# Engineering a minibinder against the Vps36 GLUE domain

The target was the N-terminal GLUE domain of vacuolar protein-sorting-associated protein 36 from Drosophila melanogaster.

Target sequence: MNRFAYVEARLSPNESFVSRDNRVKIYDGDQKTDFEDGEVVLTTHRLFWGRPGEIARAAVTLCLPLSYVISVSEETTASNFFGRKTRIIMHLHP

Starting binder sequence: MKKEEKEILELIVEKIKPEAEKKFEKLIKGKKFSYKEKEKIYNDIVDLMYKLGLISKEEYIRDKKKIKKKISFLEFGRKLGEILKKNYGKNN

A model of the two together, with the target as the first chain:
Amino acid sequence: MNRFAYVEARLSPNESFVSRDNRVKIYDGDQKTDFEDGEVVLTTHRLFWGRPGEIARAAVTLCLPLSYVISVSEETTASNFFGRKTRIIMHLHP
Amino acid sequence: MKKEEKEILELIVEKIKPEAEKKFEKLIKGKKFSYKEKEKIYNDIVDLMYKLGLISKEEYIRDKKKIKKKISFLEFGRKLGEILKKNYGKNN
Repeated sequence: MNRFAYVEARLSPNESFVSRDNRVKIYDGDQKTDFEDGEVVLTTHRLFWGRPGEIARAAVTLCLPLSYVISVSEETTASNFFGRKTRIIMHLHP
Repeated sequence: MKKEEKEILELIVEKIKPEAEKKFEKLIKGKKFSYKEKEKIYNDIVDLMYKLGLISKEEYIRDKKKIKKKISFLEFGRKLGEILKKNYGKNN
């Protein structure tokens, strides 16, 4: 969580929208955080997480510059096909 | 349906679900499927289980929603990986 900062959810002139999703939780390693059931927006430069509606109205939201990301991986667990937990794991620069 | 028949079907469902997961995992390990193809396979399994009476209408609706949400999140992750590779160098 050290690389996340609070910024206004506004795109810079050279920045483009890429994708979004909802009902996303942030974990810090294995630890649960207060960031539950939010929306995420991926841009060409940054990743935003906000509570419902915050990103759409350009509120101050949680933001991670993609330049801080060393790698990304998908975690898959063996379980029934409806109980599979899927996580996106980002390894950030110290 | 009689109570005893329902109890037998519920036991079969528990056993069949793990076997179906094993077969699915073998299929996806041996081949690369797009997320659209994975979504279709999961939906076909849920459709079949409902047709066979192995899950309730409520379970059917819930499982369809879970599949859609999981696929949506995986697509988000895929796009994140593409942007990182394209704009910031490749990840292993």

All structures and binding outcomes here were computed predictions, with no experimental measurement behind them.

## The target's Phe81 loop and the strand around Val72

Where Glu21Asp, Ile45Val, Asp63Phe and Lys69Gln were made together, the binder's predicted affinity slipped. Binder Asp21 and Val45 both reached target Phe81, and binder Phe63 kept its predecessor's contact with target Phe82. Binder Gln69, however, lost the lysine's salt bridge to target Asp21 and its hydrogen bond to the target Asn22 backbone. No single edit could be blamed, and the starting design remained the current lead.

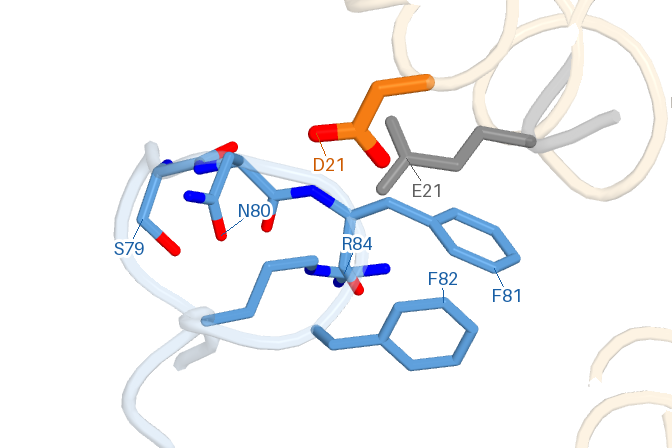
Glu21Asp near target Asn80, Phe81 and Arg84, with the old side chain gray, the new one orange and target residues blue. These views use one predicted model apiece and draw its polar contacts as dashes; a bond that most other predictions lack is treated as absent in the text.

Carrying Phe24Tyr, Asp63Tyr, Leu84Trp and Asn87Thr, the next mutant was predicted to bind much as before. Binder Trp84 kept the leucine's contacts with target Val69 and Val72, extended to target Ile70 and Ser71, and hydrogen-bonded to the target backbone. Binder Tyr63 stayed on target Phe82, while binder Tyr24 and Thr87 made no lasting contact. The larger ring apparently fitted without a net benefit, and the edits were dropped.

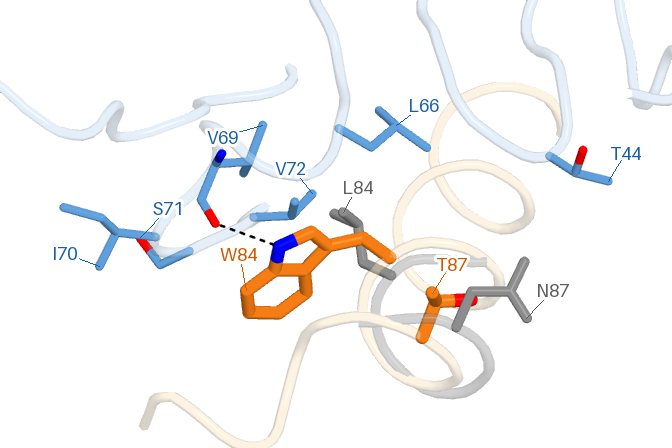
Leu84Trp and Asn87Thr with target Thr44, Val69, Ile70, Ser71 and Val72.

Swapping in Glu21Asp, Glu25Asp, Gly81Met and Lys90Ile left a slightly stronger predicted binder. Glycine had only grazed target Val72, whereas binder Met81 lay along target Val72, Ser73 and Glu74. Binder Ile90 covered target Val69, Ile70 and Ser71, which the lysine had not engaged. Binder Asp25 formed a salt bridge with target Arg84, and binder Asp21 hydrogen-bonded to the target Phe81 backbone. Added nonpolar packing and charge pairing may both have helped. All four edits entered the current lead.

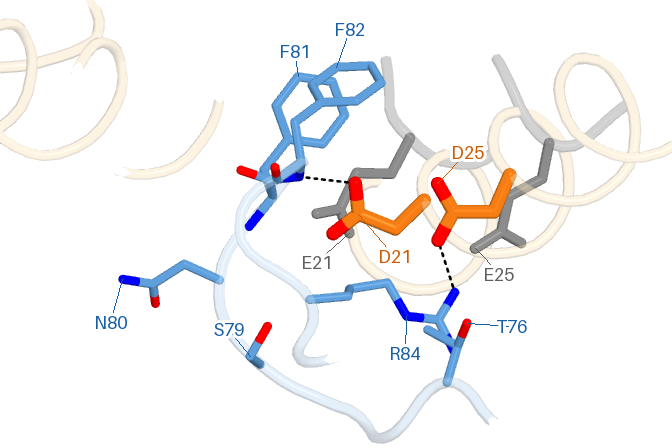
Glu21Asp and Glu25Asp with target Ser79, Asn80, Phe81 and Arg84.

## The target's strands and their flanking loops

The binder with Asp21Gln, Tyr42Met, Phe73Trp and Leu84Ile was predicted to underperform the current lead. Binder Trp73 retained the phenylalanine's contacts with target Val24, Thr86 and Ile88 and added hydrogen bonding, while binder Gln21 and Met42 touched target Phe81. Binder Ile84 lost the leucine's contact with target Val72. Isoleucine branches close to the backbone and may have fitted this helical site poorly, although its effect was not isolated. The mutant was discarded.

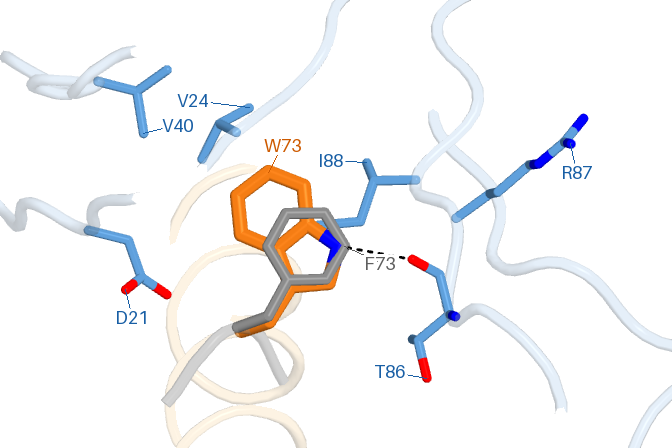
Phe73Trp among target Asp21, Val24, Thr86 and Ile88.

Lys69Asn alone could be called neutral for predicted binding. The short amide gave up the salt bridge to target Asp21 and the hydrogen bond to target Asn22, and only brushed target Arg23. These interactions apparently contributed little overall, perhaps because polar groups must shed water before they can pair. Lysine was retained.

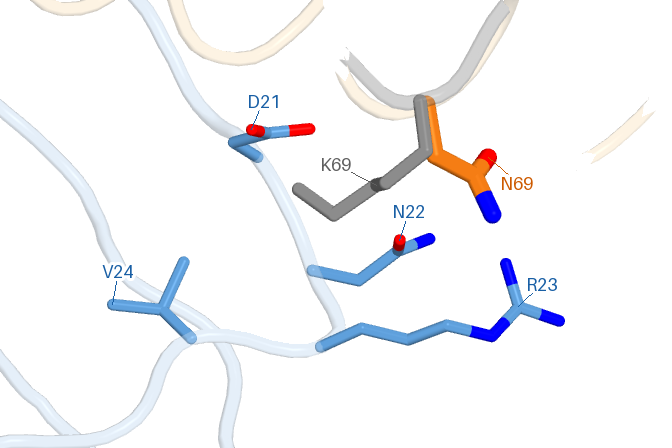
Lys69Asn beside target Asp21, Asn22 and Arg23.

With Asp21Ala, Asp25Asn, Ser72Lys and Tyr88Val in place, modelled affinity fell. Binder Tyr88 had hydrogen-bonded to the target Thr44 backbone and rested against target Leu66 and Ser67; valine did neither. Binder Lys72 lost the serine's hydrogen bond to target Asp21, and binder Asn25 traded a salt bridge to target Arg84 for a hydrogen bond. Binder Ala21 still touched target Phe81. Several losses could have contributed, and none of the edits was kept.

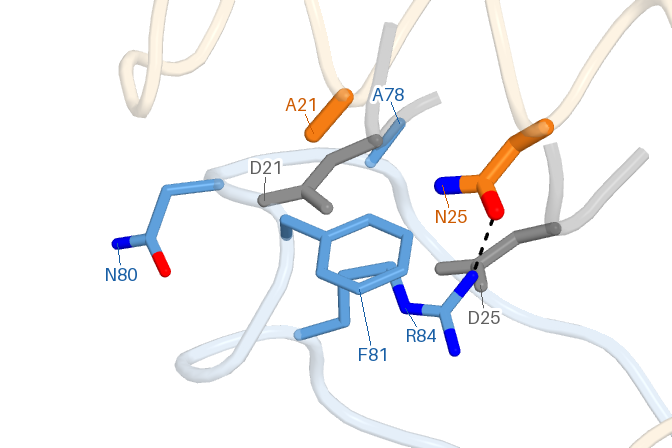
Asp21Ala and Asp25Asn near target Asn80, Phe81 and Arg84, with the old binder overlaid on the new pose.

Bearing only Tyr88Leu, the binder probably bound less readily in the prediction. Leucine settled against target Ile70 and Ser71, abandoning the tyrosine's contacts with target Thr44, Leu66 and Ser67. This tentatively suggested that hydrophobicity was insufficient here, since tyrosine also supplied reach and a hydroxyl capable of hydrogen bonding. The current lead kept Tyr88.

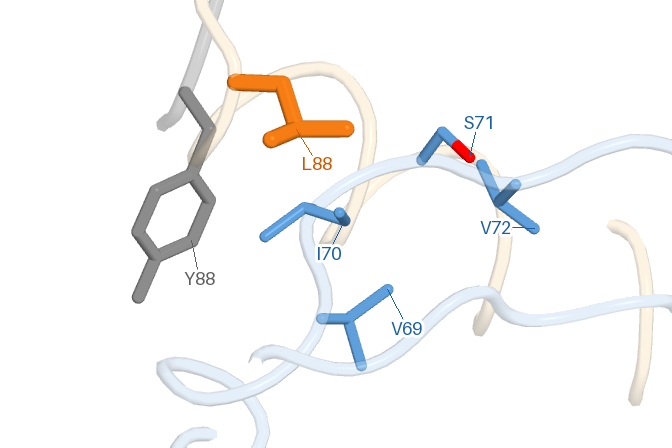
Tyr88Leu near target Ile70 and Ser71, with the old binder overlaid on the new pose.

Introducing Asp21Glu left an about equally good predicted binder. The longer acid still lay against target Phe81 but no longer hydrogen-bonded to its backbone. That bond therefore seemed dispensable, and the earlier gain more likely came from binder positions 25, 81 or 90. Aspartate stayed.

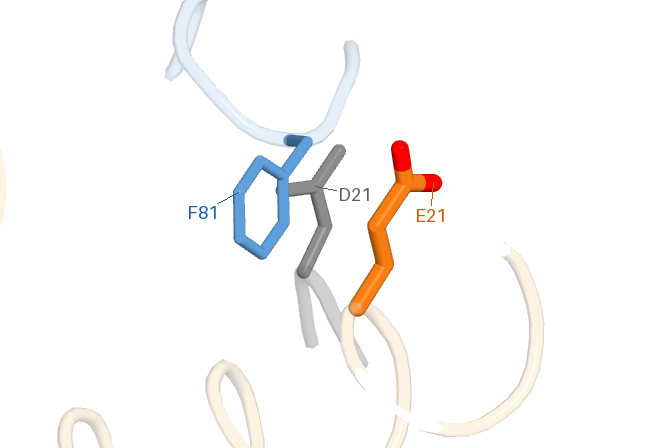
Asp21Glu beside target Phe81, with the old binder overlaid on the new pose.

The binder with Lys70Trp was predicted to outbind the current lead slightly. Lysine had only skimmed target Arg84 and Thr86, whereas tryptophan rested against the arginine and hydrogen-bonded to the threonine. An indole offers a broad face and an NH donor without a positive charge, which plausibly suited a site beside arginine. Trp70 was carried forward.

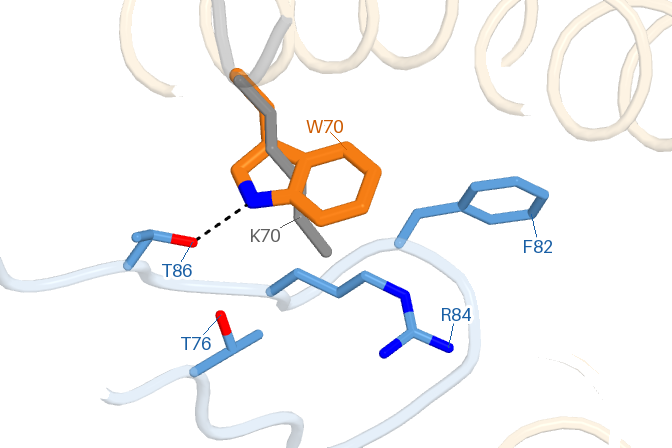
Lys70Trp with target Thr76, Phe82, Arg84 and Thr86.

The combination of Phe24Leu, Trp70Gln, Phe73Asn and Phe76Leu counted as a heavy loss for predicted binding. Binder Asn73 hydrogen-bonded to the target Thr86 backbone but surrendered the ring's packing against target Val24, Thr86 and Ile88. Binder Leu76 held target Val40 and Leu42 while losing target Ser19, Arg20, Asp21 and Leu47. Binder Leu24 and Gln70 still reached target Phe81 and Arg84, respectively. Reduced aromatic coverage of the target's strands was a likely cause, though the edits were not separated. All were rejected.

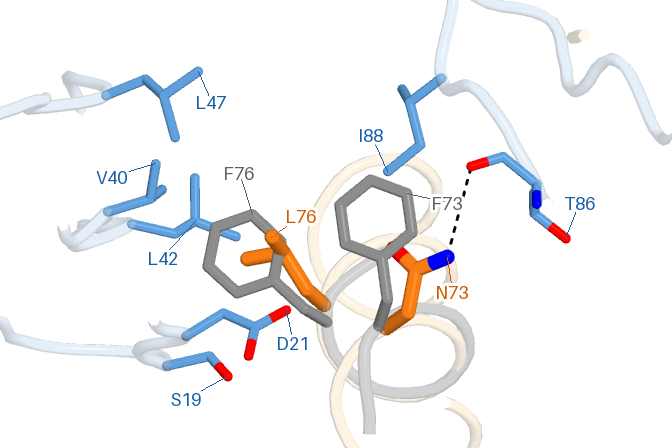
Phe76Leu and Phe73Asn with target Ser19, Val40, Leu42, Leu47, Thr86 and Ile88.

Where Trp70Lys, Leu74Gly, Met81Ala and Ile83Val were made, computed affinity declined. The tryptophan's contacts disappeared, binder Gly74 no longer reached target Thr86, and binder Ala81 scarcely met target Val72. Only binder Val83 preserved its site's contacts, with target Val18 and Thr44. Undoing the favorable tryptophan probably contributed, as might the reduced packing and glycine's tendency to loosen helices. The current lead was unchanged.

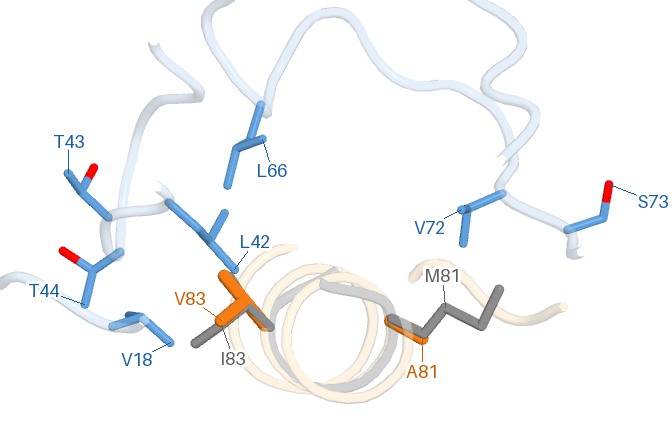
Ile83Val and Met81Ala with target Val18, Thr44, Val72 and Ser73.

## The edges of the interface

Given the charge reversal Lys69Glu, the binder was expected to bind as before. Glutamate exchanged the lysine's bonds to target Asp21 and Asn22 for a salt bridge with target Arg23. This patch offered a partner for either charge and, as asparagine had suggested, seemed to require neither. The single edit was not adopted.

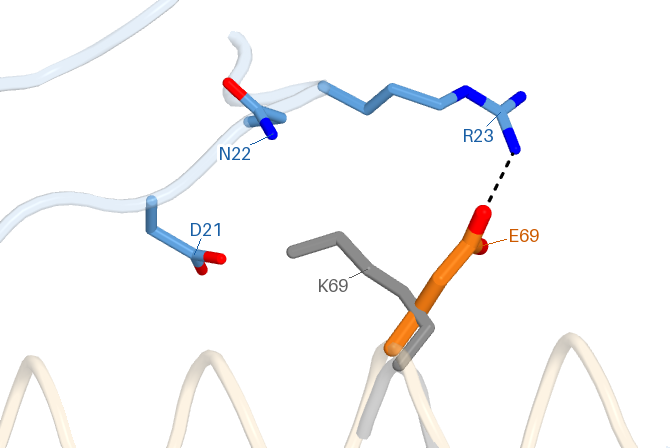
Lys69Glu beside target Asp21, Asn22 and Arg23.

Substituting Asp21Ser produced a binder of similar predicted strength. Aspartate had lain against target Phe81, while serine made only glancing contact with target Asn80 and Phe81. Together with the glutamate result, this implied that binder position 21 tolerated some variation in both length and charge. The current lead stood.

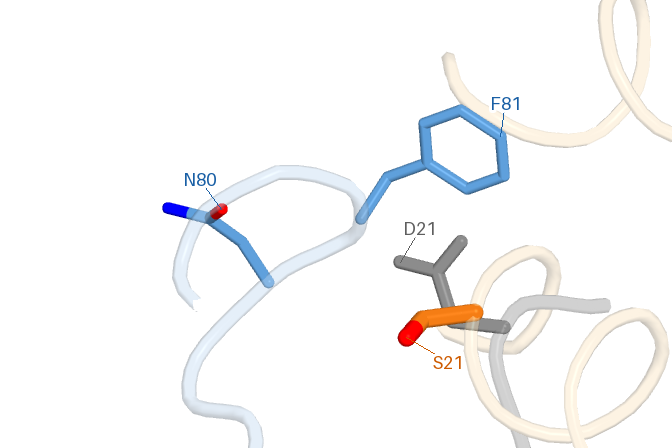
Asp21Ser beside target Asn80 and Phe81.

The binder with Ile90Leu matched the current lead in predicted binding. Both isomers touched target Ile70, with isoleucine also meeting target Ser71 and leucine target Val69. This position in the binder's terminal loop apparently accepted either nonpolar shape, and isoleucine was retained.

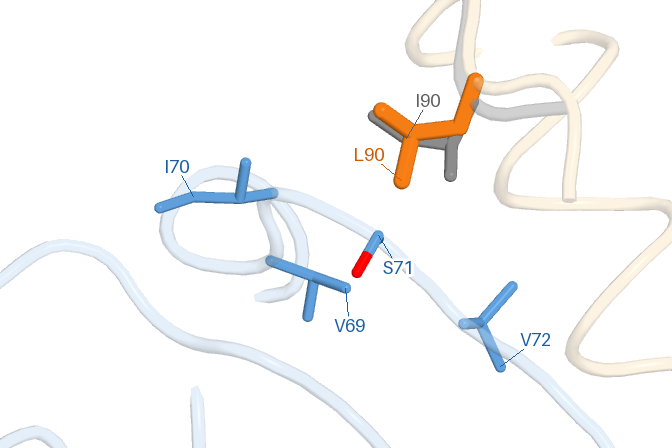
Ile90Leu with target Val69, Ile70, Ser71 and Val72.

Together, Asp63Lys, Ile67Val, Lys69Glu and Ile83Val amounted to a win for predicted binding. Binder Asp63 had rested on target Phe82, whereas Lys63 hydrogen-bonded to the target Phe81 backbone, a role suited to its long reach and donor amine. Binder Glu69 paired with target Arg23, binder Val83 kept target Val18 and Thr44, and binder Val67 lost a marginal contact with target Phe82. Because Lys69Glu alone had been neutral, Lys63 was a plausible but unproven contributor. All four edits joined the current lead.

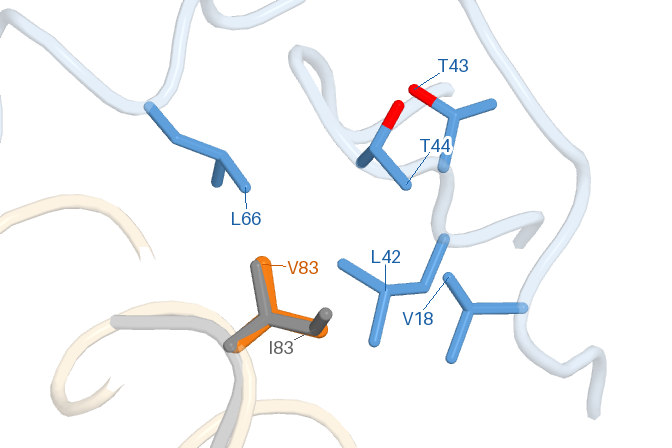
Ile83Val with target Val18, Leu42 and Thr44.

When Met49Phe, Ser72Glu, Met81Ala and Ile90Lys were introduced, modelled affinity dropped. Binder Glu72 replaced a hydrogen bond to target Asp21 with a close approach of negative charges, and binder Ala81 again gave up the methionine's packing. Binder Phe49 stayed on target Phe81, while binder Lys90 found backbone hydrogen bonds at target Ser67 and Val69. Repulsion and lost packing may have outweighed those additions. The mutant was set aside.

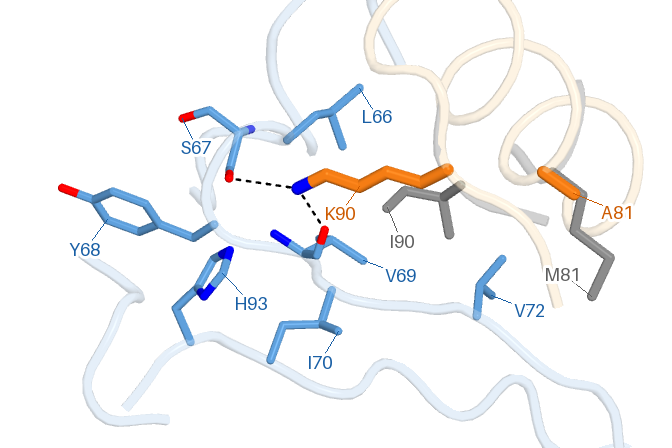
Ile90Lys and Met81Ala with target Ser67, Val69, Ile70 and Val72.

Carrying Lys66Leu alone, the binder was predicted to bind less readily. Lysine had sat near the like-charged target Arg23, and leucine made only faint contact with target Asn80. Removing a repulsion would ordinarily help, so these local contacts did not explain the result. Elsewhere, binder Phe24 left target Phe82 and binder Tyr42 lost its hydrogen bond to target Arg84, hinting at a wider rearrangement. Lys66 was kept.

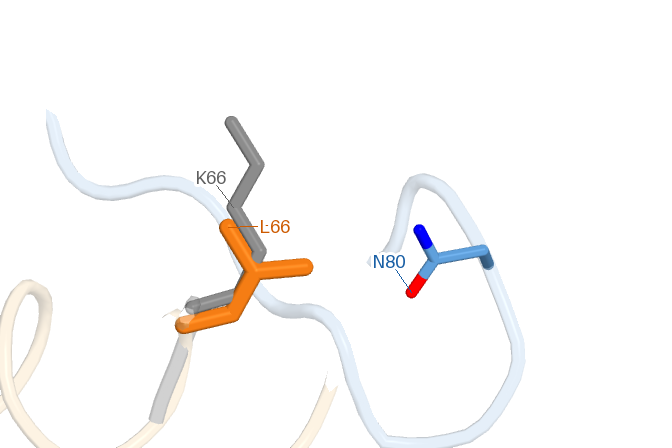
Lys66Leu near target Asn80.

## The whole interface

The best design combined Glu21Asp, Glu25Asp, Asp63Lys, Ile67Val, Lys69Glu, Lys70Trp, Gly81Met, Ile83Val and Lys90Ile. Its predicted binding was far better than that of the starting design, and its interface was modelled with moderate confidence.

Final binder sequence: MKKEEKEILELIVEKIKPEADKKFDKLIKGKKFSYKEKEKIYNDIVDLMYKLGLISKEEYIRKKKKVKEWISFLEFGRKLMEVLKKNYGINN

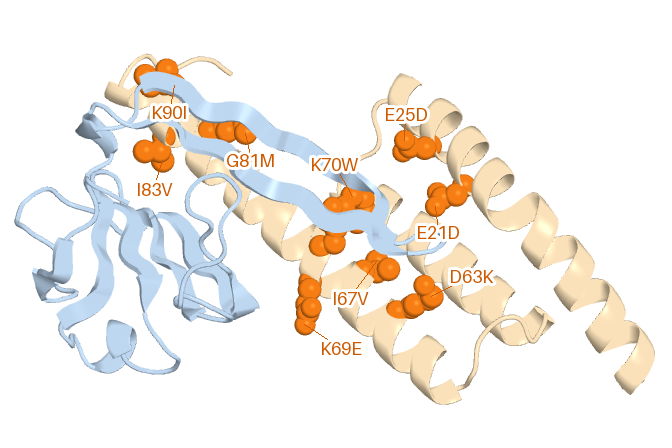
The final complex, with the target pale blue, the binder pale orange and side chains that differ from the start shown as orange spheres.

The predictions favored a binder whose third helix covered the target's strands with large nonpolar side chains. Binder Phe73 lay over target Val24 and Ile88, and binder Phe76 over target Val40, Leu42 and Leu47, supported by binder Leu74, Leu80, Met81 and Leu84. Single edits supported tryptophan at binder position 70, beside target Arg84 and Thr86, and less certainly tyrosine at binder position 88, reaching target Thr44.

Around this core, the favored designs had an acid at binder position 25 facing target Arg84, a small hydrogen-bonding serine at 72 facing target Asp21, lysine at 63 and a branched nonpolar residue at 90, although the evidence for their benefit came from combined edits. Binder positions 21 and 69 were permissive. The predictions argued against leucine in place of binder Lys66, and against combinations that removed the binder's rings at 73 and 76, shortened its side chains at 74, 81 or 88, or placed a charge at 72.